Target, the PDZ domain of human Ligand of Numb protein X 2: TIEIHRSNPYIQLGISIVGGNETPLINIVIQEVYRDGVIARDGRLLAGDQILQVNNYNISNVSHNYARAVLSQPCNTLHLTVLRER

Starting antibody Fv: VH: EVQLVQSGAEVKKPGASVKVSCKASGYTFSMHSIHWVRQAPGQGLEWIGGIDLLFGIIKYRRKFQGRVTMTADTSTSTVYMELSSLRSEDTAVYYCTRQTNTPVSSSLQYWGQGTLVTVSS VL: DVQVTQSPSSLSASVGDRVTITCRSSQSVTDEYGLAELSWYLHKPGKAPQLLIYGASYRASGVPDRFSGSGSGTDFTLTISSLQPEDFATYYCLQSYSKPWTFGQGTKVEIK

Co-folded model of the target and the binder:
């Protein structure tokens, strides 16, 4: 689990995502981490990582649009559960 | 940095075909969608179609269905758009552009420099 | 298919003017969770289009804060609060809600 803090809860995370249960890539995968964003400054997440949970919301095996809605919610403290395959 | 570099200008006769290339760099080629957009003289931007390399999905605007083919070569990180049975109204600047999928929307963030295709008799 | 209509088709303005451009779609381009698939682009002759606004209201990286977007559902607005010399261009909205993706016909902003 990774904890990310934003003083402004509306600042974009700085990632792009692909996947969802309507696609062959069932889980949500980070497609790109933007160089000047919150996630890049934290430094722990990489393209290819799967996001399984965001705060109290499980986003494993969910639709793409549901995952976007969850990830777009403003919040100051973001708890992410991430899976990285080797 | 993300870059899309297109092949040079083309002059074609009606009835011929043209194949425009778009070489991508600075990102993981196979994880992103590439779209093609054109602008004819005095006209607005027109979406032609797109290729989703991650899922292998290709979609064309109906008016181009049957005349356009989009392909990719992952070994060279290059996308191609071929337009056949050219007419004078196909004279336009053709752009490749890469889709970006943020949690709030999809958009066309990165653009090639454009390729002028001129169809003249 | 989703039709997208911009207004006005062209306008004349002076440096320092406030400019408003509207984009209307034939059906909602906002998803079931309130996220709008609507983006705005600036296009100058001889150059590639440039993304200005995505998600109806979010400025792209490097875009000056005089550009703002608003709207939801079918009605969207791009506002330039104080027009600068480099802002004379043609502006397009794009719906990316459903394929085929469709641009508005464009709004040309000219020097008065």
């Amino acid at each position: 689990t990774i904890e990310i803090h934003r003083s402004n809860p509306y600042i974009q995370l700085g990632i792009s995502i692909v996947g969802g249960n309507e696609t062959p890539l069932i889980n949500i995968v980070i497609q790109e981490v933007y160089r000047d964003g919150v996630i890049a400054r934290d430094g722990r997440l990489l393209a290819g990582d799967q996001i399984l949970q965001v705060n109290n919301y499980n986003i494993s095996n969910v639709s793409h649009n549901y995952a976007r809605a969850v990830l777009s919610q403003p919040c100051n403290t973001l708890h992410l559960t991430v899976l990285r395959e080797r | 940095e993300v870059q899309l570099v297109q092949s040079g200008a083309e002059v074609k006769k009606p009835g011929a075909s043209v194949k425009v290339s778009c070489k991508a760099s600075g990102y993981t080629f196979s994880m992103h969608s590439i779209h093609w957009v054109r602008q004819a003289p005095g006209q607005g931007l027109e979406w032609i179609g797109g290729i989703d390399l991650l899922f292998g999905i290709i979609k064309y605007r109906r008016k181009f269905q049957g005349r356009v083919t989009m392909t990719a070569d992952t070994s060279t990180s290059t996308v191609y758009m071929e337009l056949s049975s050219l007419r004078s109204e196909d004279t336009a600047v053709y752009y490749c552009t890469r889709q970006t999928n943020t949690p709030v929307s999809s958009s066309l963030q990165y653009w090639g420099q454009g390729t002028l295709v001129t169809v003249s008799s | 298919d989703v039709q997208v209509t911009q207004s006005p088709s062209s306008l004349s303005a002076s440096v320092g003017d406030r400019v408003t451009i509207t984009c209307r779609s034939s059906q909602s381009v906002t998803d079931e969770y309130g996220l709008a698939e609507l983006s705005w682009y600036l296009h100058k002759p001889g150059k590639a289009p440039q993304l200005l606004i995505y998600g109806a209201s979010y400025r792209a990286s490097g875009v000056p804060d005089r550009f703002s977007g608003s709207g939801s559902g079918t009605d969207f607005t791009l506002t330039i609060s104080s027009l600068q010399p480099e802002d004379f261009a043609t502006y397009y909205c794009l719906q990316s809600y459903s394929k085929p993706w469709t641009f508005g016909q464009g709004t040309k902003v000219e020097i008065k």

The site spans target strands carrying Ile15 to Val18 and Val29 to Glu32, a helix carrying His64 to Ser72, and neighbouring loops. Antibody residues take the prefix H: (heavy) or L: (light), target residues take none, and numbering is sequential along each chain. All structures and binding effects here are computed, not measured. Each candidate is built on and compared with the template, the best design so far.

## Candidate 1

Problem: H:Pro103 in CDR-H3 rests against Ile15, Leu71 and Ser72. What does H:p.Pro103Leu do?

Solution: It is predicted to weaken binding. Leucine adds Leu13 and Ile17 contacts, but H:Asn101 loses its backbone hydrogen bond to Ile17. Proline's rigidity may help position this loop.

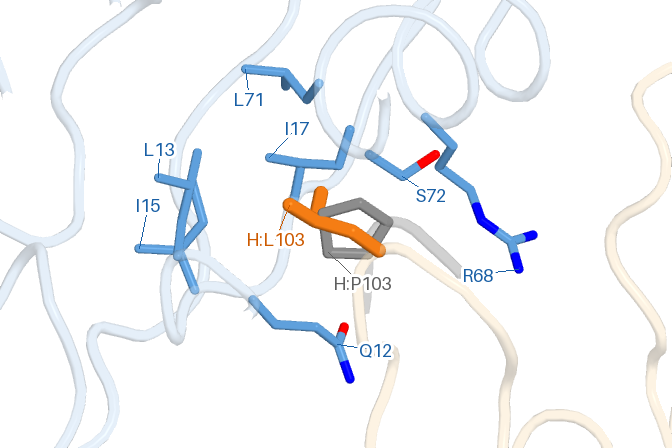
H:p.Pro103Leu near Ile15, Ile17 and Leu71, with the old side chain gray, the new orange and target residues blue. Dashes in these pictures mark polar contacts in a single prediction; a bond that most other predictions lack is treated as absent in the text.

## Candidate 2

Problem: H:Phe55 in CDR-H2 touches Thr23, Pro24 and Leu25, while H:Thr100 in CDR-H3 touches Tyr34. What follows from H:p.Phe55Tyr + H:p.Thr100Asp?

Solution: The modelled interface improves, and both mutations enter the template. Tyrosine hydrogen-bonds to the Gly19 backbone and aspartate to Tyr34. These bonds may outweigh placing aspartate near the similarly charged Glu32.

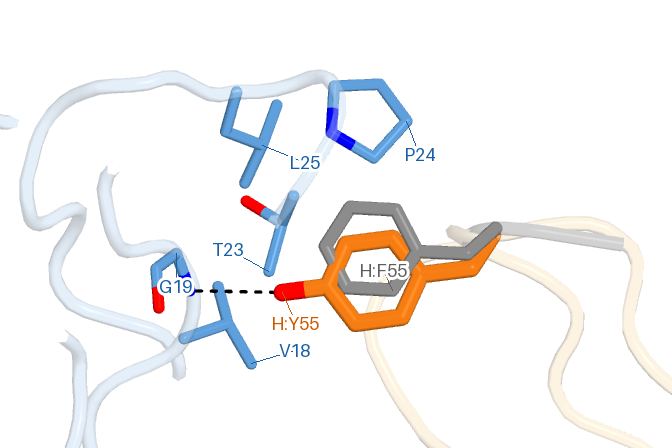
H:p.Phe55Tyr beside Gly19, Thr23, Pro24 and Leu25.

## Candidate 3

Problem: L:Glu37 in CDR-L1 forms a salt bridge with Arg68. How does L:p.Glu37Asp fare?

Solution: It is expected to help and is carried forward. The bridge persists, and L:Leu35 now touches Ser72. The shorter acid may hold the same charge pair with less flexibility.

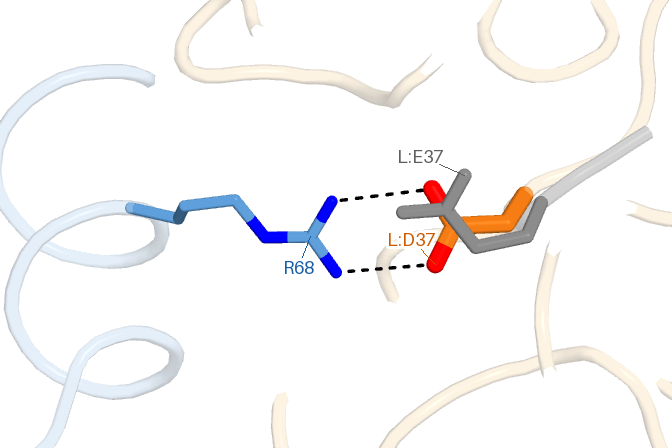
L:p.Glu37Asp beside Arg68.

## Candidate 4

Problem: H:Pro103 now contacts Leu71 and Ser72. What does H:p.Pro103Leu do in this template?

Solution: Predicted binding is about the same, so proline stays. Leucine touches Leu13, Ile15, Ile17 and Leu71. This time the H:Asn101 backbone bond to Ile17 survives, which may explain the different outcome.

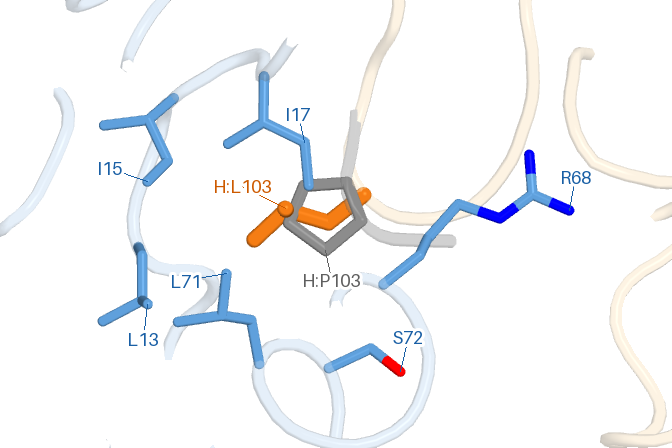
H:p.Pro103Leu among Leu13, Ile15, Ile17 and Leu71.

## Candidate 5

Problem: In CDR-H3, H:Ser105 and H:Ser106 graze Arg68, while H:Ser107 has no consistent contact. What comes of H:p.Ser105Gly + H:p.Ser106Tyr + H:p.Ser107Asn?

Solution: The predicted effect is positive, and all three join the template. Direct contacts remain faint, with tyrosine brushing His64 and Arg68. Hydrogen bonds appear from H:His32 to Glu32 and from the H:Asn101 backbone to Gln31, suggesting an indirect effect through loop shape.

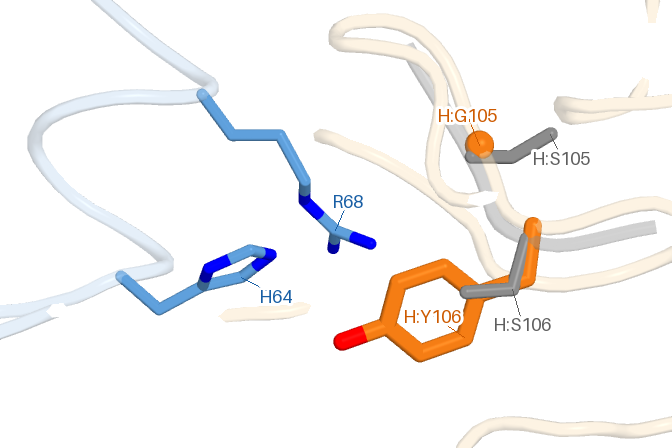
H:p.Ser105Gly + H:p.Ser106Tyr near His64 and Arg68.

## Candidate 6

Problem: L:Tyr33 in CDR-L1 lies against Asn65, Tyr66 and Ala69. What is the effect of L:p.Tyr33Phe?

Solution: The predicted effect is neutral, and tyrosine remains. Phenylalanine covers the same helix residues, so the hydroxyl seems dispensable.

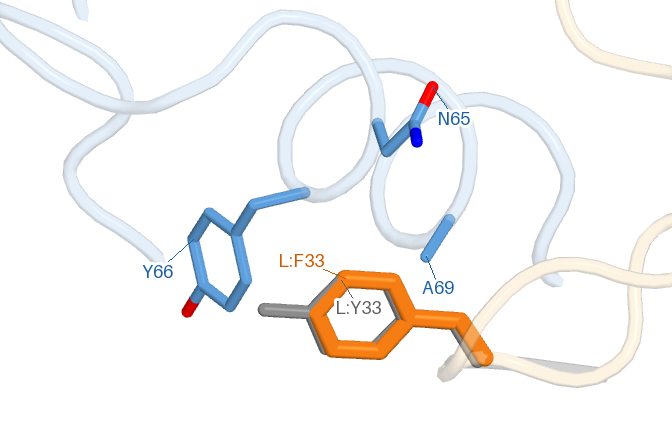
L:p.Tyr33Phe against Asn65, Tyr66 and Ala69.

## Candidate 7

Problem: H:Leu54 in CDR-H2 contacts Val18 and Leu25. How does H:p.Leu54Trp compare?

Solution: The modelled interface deteriorates. Tryptophan keeps both contacts and adds Val29, while H:Val104 leaves Ser72 and L:Tyr54 loses its hydrogen bond to Gln12. The bulky ring may disturb the fit elsewhere.

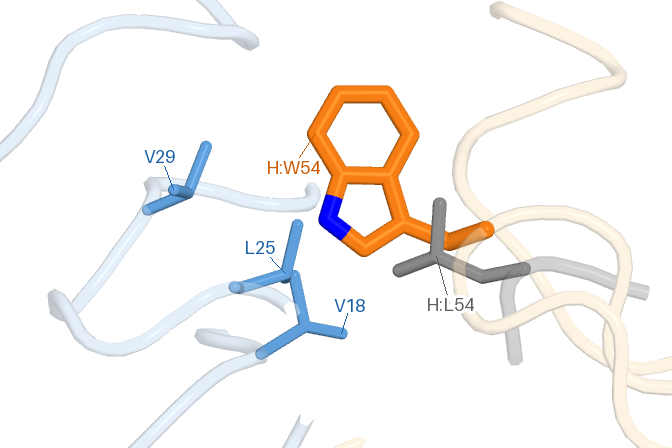
H:p.Leu54Trp with Val18, Leu25 and Val29.

## Candidate 8

Problem: H:Asn101 in CDR-H3 lies against Gln31, and its backbone hydrogen-bonds to Ile17 and Gln31. What happens with H:p.Asn101Phe?

Solution: It is predicted to weaken binding greatly. Phenylalanine retains the Ile17 bond and reaches Val18 but gives up both Gln31 interactions. A large nonpolar ring probably fits poorly beside this polar residue.

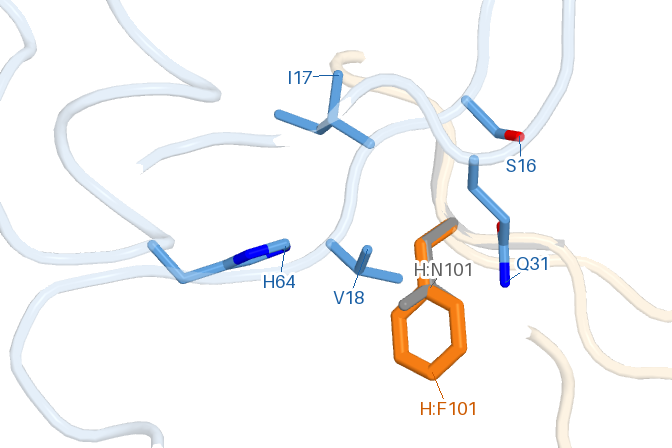
H:p.Asn101Phe near Ile17, Val18 and Gln31.

## Candidate 9

Problem: L:Leu35 touches Arg68, L:Asp37 pairs with its charge, and framework residue L:Tyr54 hydrogen-bonds to Gln12. What does L:p.Leu35Asp + L:p.Asp37Tyr + L:p.Tyr54Thr do?

Solution: The predicted effect is strongly negative. No reliable binding arrangement emerges, so the new contacts are unknown. Replacing two Arg68 partners may contribute, but no single mutation can be blamed.

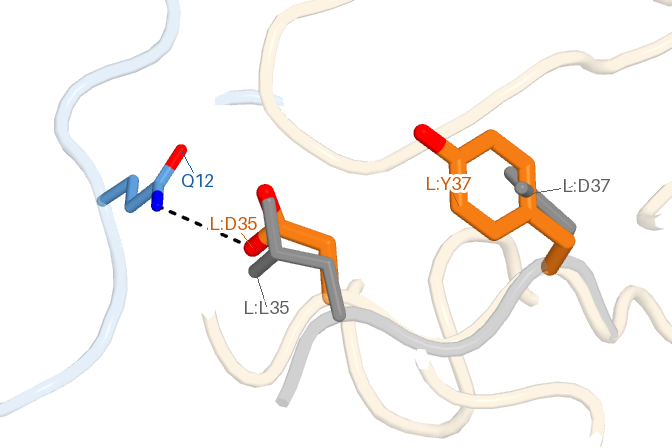
L:p.Leu35Asp + L:p.Asp37Tyr with Gln12, the old binder overlaid on the new pose.

## Candidate 10

Problem: L:Leu35 leans on Arg68, and L:Tyr58 in CDR-L2 skims Gln12. How does L:p.Leu35Gly + L:p.Tyr58Phe fare?

Solution: The pair is expected to hurt. Phenylalanine settles against Gln12, but glycine makes no lasting contact and L:Asp31 loses a salt bridge to Arg68. Reduced support around that arginine is a plausible cause.

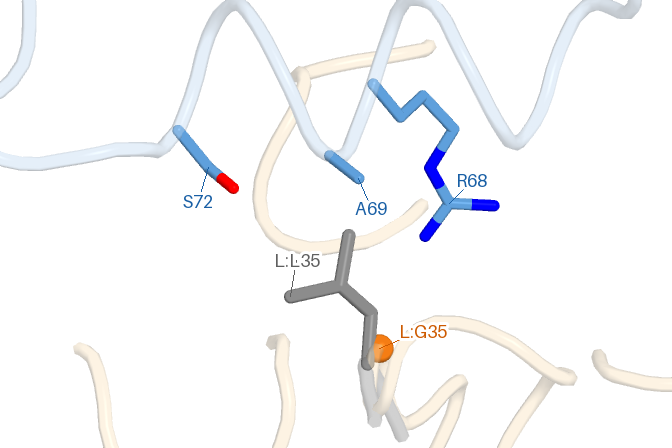
L:p.Leu35Gly near Arg68, Ala69 and Ser72.

## Candidate 11

Problem: H:Met31 in CDR-H1 meets Gln31 through packing and a backbone hydrogen bond, while L:Leu35 touches Arg68. What follows from H:p.Met31Lys + L:p.Leu35Gly?

Solution: The modelled interface deteriorates sharply. Lysine keeps only the backbone bond, glycine loses Arg68, and H:Asn101 loses its Gln31 interactions. Thinner packing at both patches may be responsible.

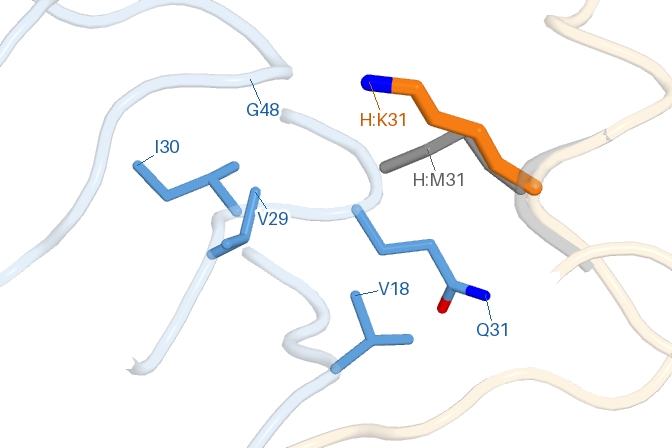
H:p.Met31Lys near Val29, Ile30 and Gln31.

## Candidate 12

Problem: H:His32 in CDR-H1 sits against Gln31 and hydrogen-bonds to it and Glu32. What does H:p.His32Tyr change?

Solution: Binding is predicted to weaken considerably. Tyrosine bonds to Glu32 and the Gln31 backbone, but H:Met31 and H:Asn101 no longer pack against Gln31. The larger ring may displace these neighbours.

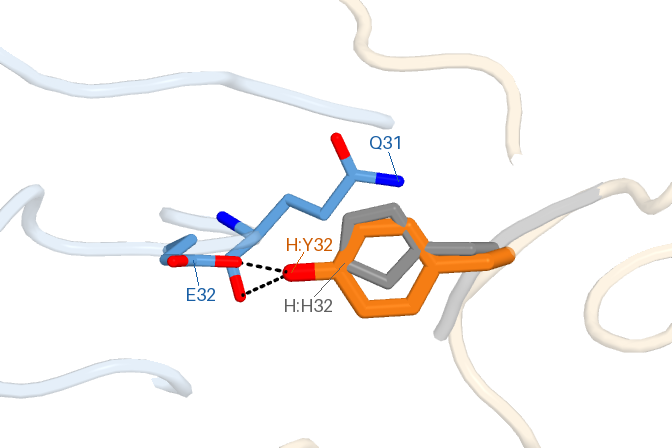
H:p.His32Tyr beside Gln31 and Glu32.

## Candidate 13

Problem: With H:His32 bonding to Gln31 and Glu32, how does H:p.His32Gln compare?

Solution: It is expected to hurt. Glutamine reproduces both bonds, yet H:Met31 and H:Asn101 lose their backbone bonds to Gln31. New contacts from H:Phe29 to Ala47 and Gly48 suggest that the antibody shifts without histidine's particular shape.

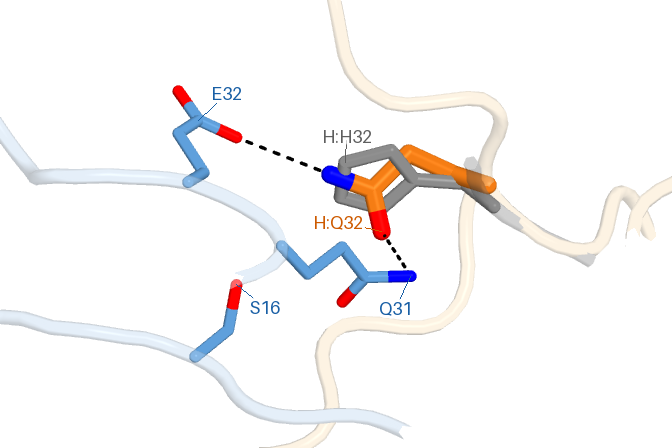
H:p.His32Gln with Ser16, Gln31 and Glu32.

## Candidate 14

Problem: H:Tyr55 bonds to Gly19 and covers Thr23, Pro24 and Leu25. What comes of H:p.Tyr55Leu?

Solution: Predicted binding hardly changes, and the template stands. Leucine touches only Thr23, so broad coverage of this target loop appears optional.

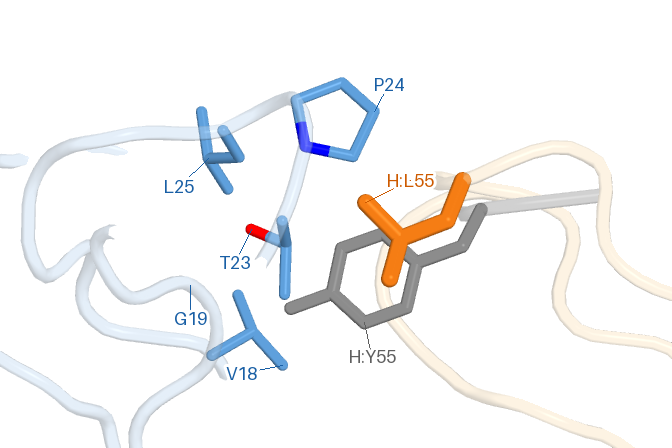
H:p.Tyr55Leu near Gly19, Thr23, Pro24 and Leu25.

## Candidate 15

Problem: H:Thr102 in CDR-H3 lightly brushes Gln12, Ile15, Ser16, Tyr34 and Arg68. What happens with H:p.Thr102Leu?

Solution: It is predicted to strengthen binding slightly and enters the template. Leucine packs against Ser16 and Tyr34, probably filling the space more fully. H:Tyr106 gains a hydrogen bond to His64 and the H:Pro103 backbone one to Arg68, although L:Asp31 loses its Arg68 salt bridge.

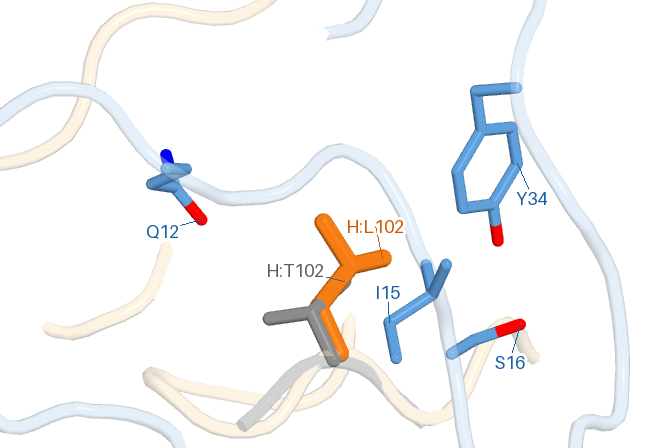
H:p.Thr102Leu beside Ser16 and Tyr34.

## Candidate 16

Problem: H:Tyr55 still bonds to Gly19 and lies along Thr23 to Leu25. What does H:p.Tyr55Phe do?

Solution: The predicted effect is negligible, so tyrosine stays. Phenylalanine preserves the packing without the bond. This hints that H:Asp100 matters more in candidate 2, though that mutation is never tested alone.

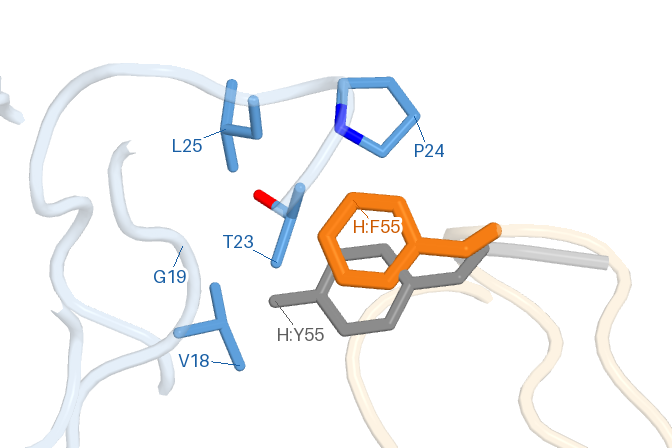
H:p.Tyr55Phe with Gly19, Thr23, Pro24 and Leu25.

## Candidate 17

Problem: H:Asn101 contacts Gln31 and bonds through its backbone to Ile17 and Gln31. How does H:p.Asn101Glu fare?

Solution: The predicted effect is negative. The contacts are unchanged and do not explain it. Glutamate's extra length or partial burial of its charge could be costly.

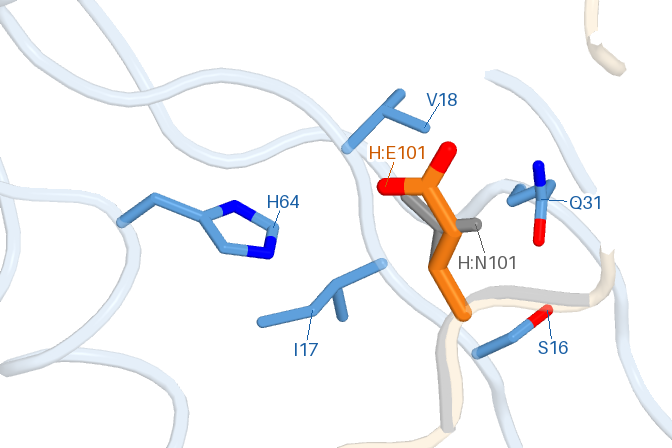
H:p.Asn101Glu near Ile17 and Gln31.

## Candidate 18

Problem: H:His32 engages Gln31 and Glu32, H:Asn101 meets Ile17 and Gln31, and H:Leu102 touches Ser16 and Tyr34. What follows from H:p.His32Tyr + H:p.Asn101Gln + H:p.Leu102Thr?

Solution: The modelled interface deteriorates severely. Tyrosine again bonds to the Gln31 backbone, glutamine bonds to Ile17 but leaves Gln31, and threonine retains only Tyr34. Given candidate 12, tyrosine alone could account for the loss.

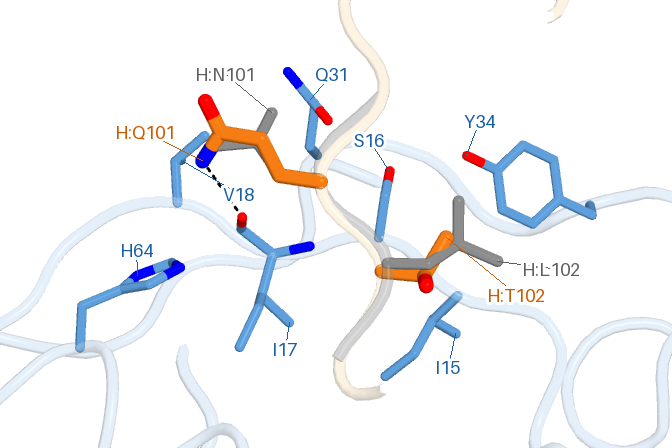
H:p.Asn101Gln + H:p.Leu102Thr with Ser16, Ile17, Gln31 and Tyr34.

## Candidate 19

Problem: In CDR-H3, H:Arg98 forms a salt bridge with Glu32 and H:Tyr106 hydrogen-bonds to His64. What does H:p.Arg98Met + H:p.Tyr106Thr do?

Solution: It is expected to hurt badly. Methionine has no stable contact, threonine merely grazes Arg68, and H:His32 loses both hydrogen bonds. Removing the charge pair may unsettle this polar network, but the two mutations are not separated.

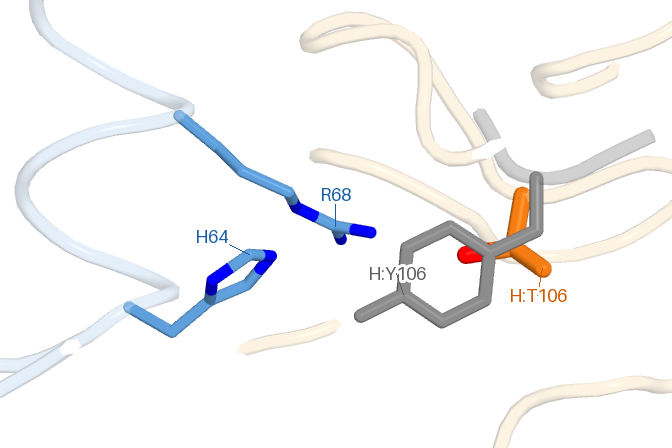
H:p.Tyr106Thr near His64 and Arg68.

## What the target wants

The best design overall is candidate 15: VH: EVQLVQSGAEVKKPGASVKVSCKASGYTFSMHSIHWVRQAPGQGLEWIGGIDLLYGIIKYRRKFQGRVTMTADTSTSTVYMELSSLRSEDTAVYYCTRQDNLPVGYNLQYWGQGTLVTVSS VL: DVQVTQSPSSLSASVGDRVTITCRSSQSVTDEYGLADLSWYLHKPGKAPQLLIYGASYRASGVPDRFSGSGSGTDFTLTISSLQPEDFATYYCLQSYSKPWTFGQGTKVEIK

It carries H:p.Phe55Tyr + H:p.Thr100Asp + H:p.Thr102Leu + H:p.Ser105Gly + H:p.Ser106Tyr + H:p.Ser107Asn + L:p.Glu37Asp. Its predicted binding is far better than that of the starting antibody, and its interface is modelled with confidence.

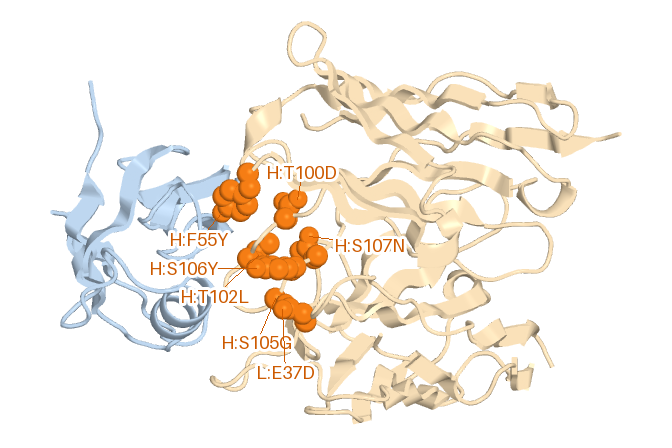
The final complex, with the target pale blue, the binder pale orange and side chains differing from the start as orange spheres.

The predictions favor a closely fitted network around Gln31 and Glu32, with histidine at H:32 and a compact asparagine at H:101, whose backbone pairs with Ile17. Combined mutations also support keeping H:Met31 and the positive H:Arg98. At Arg68, the preference is for a short acid at L:37 and probably hydrophobic bulk at L:35.

Near Tyr34, leucine at H:102 offers a small predicted gain, while H:Asp100 and the H:105 to H:107 segment have support only within their combinations. H:55 accepts tyrosine, phenylalanine or leucine, and L:33 accepts tyrosine or phenylalanine.

The predictions discourage tryptophan at H:54, larger side chains at H:101, tyrosine or glutamine at H:32, and stripping away the light chain's packing and charge pairing at Arg68. Leucine at H:103 brings no expected advantage over proline, despite touching more of the target.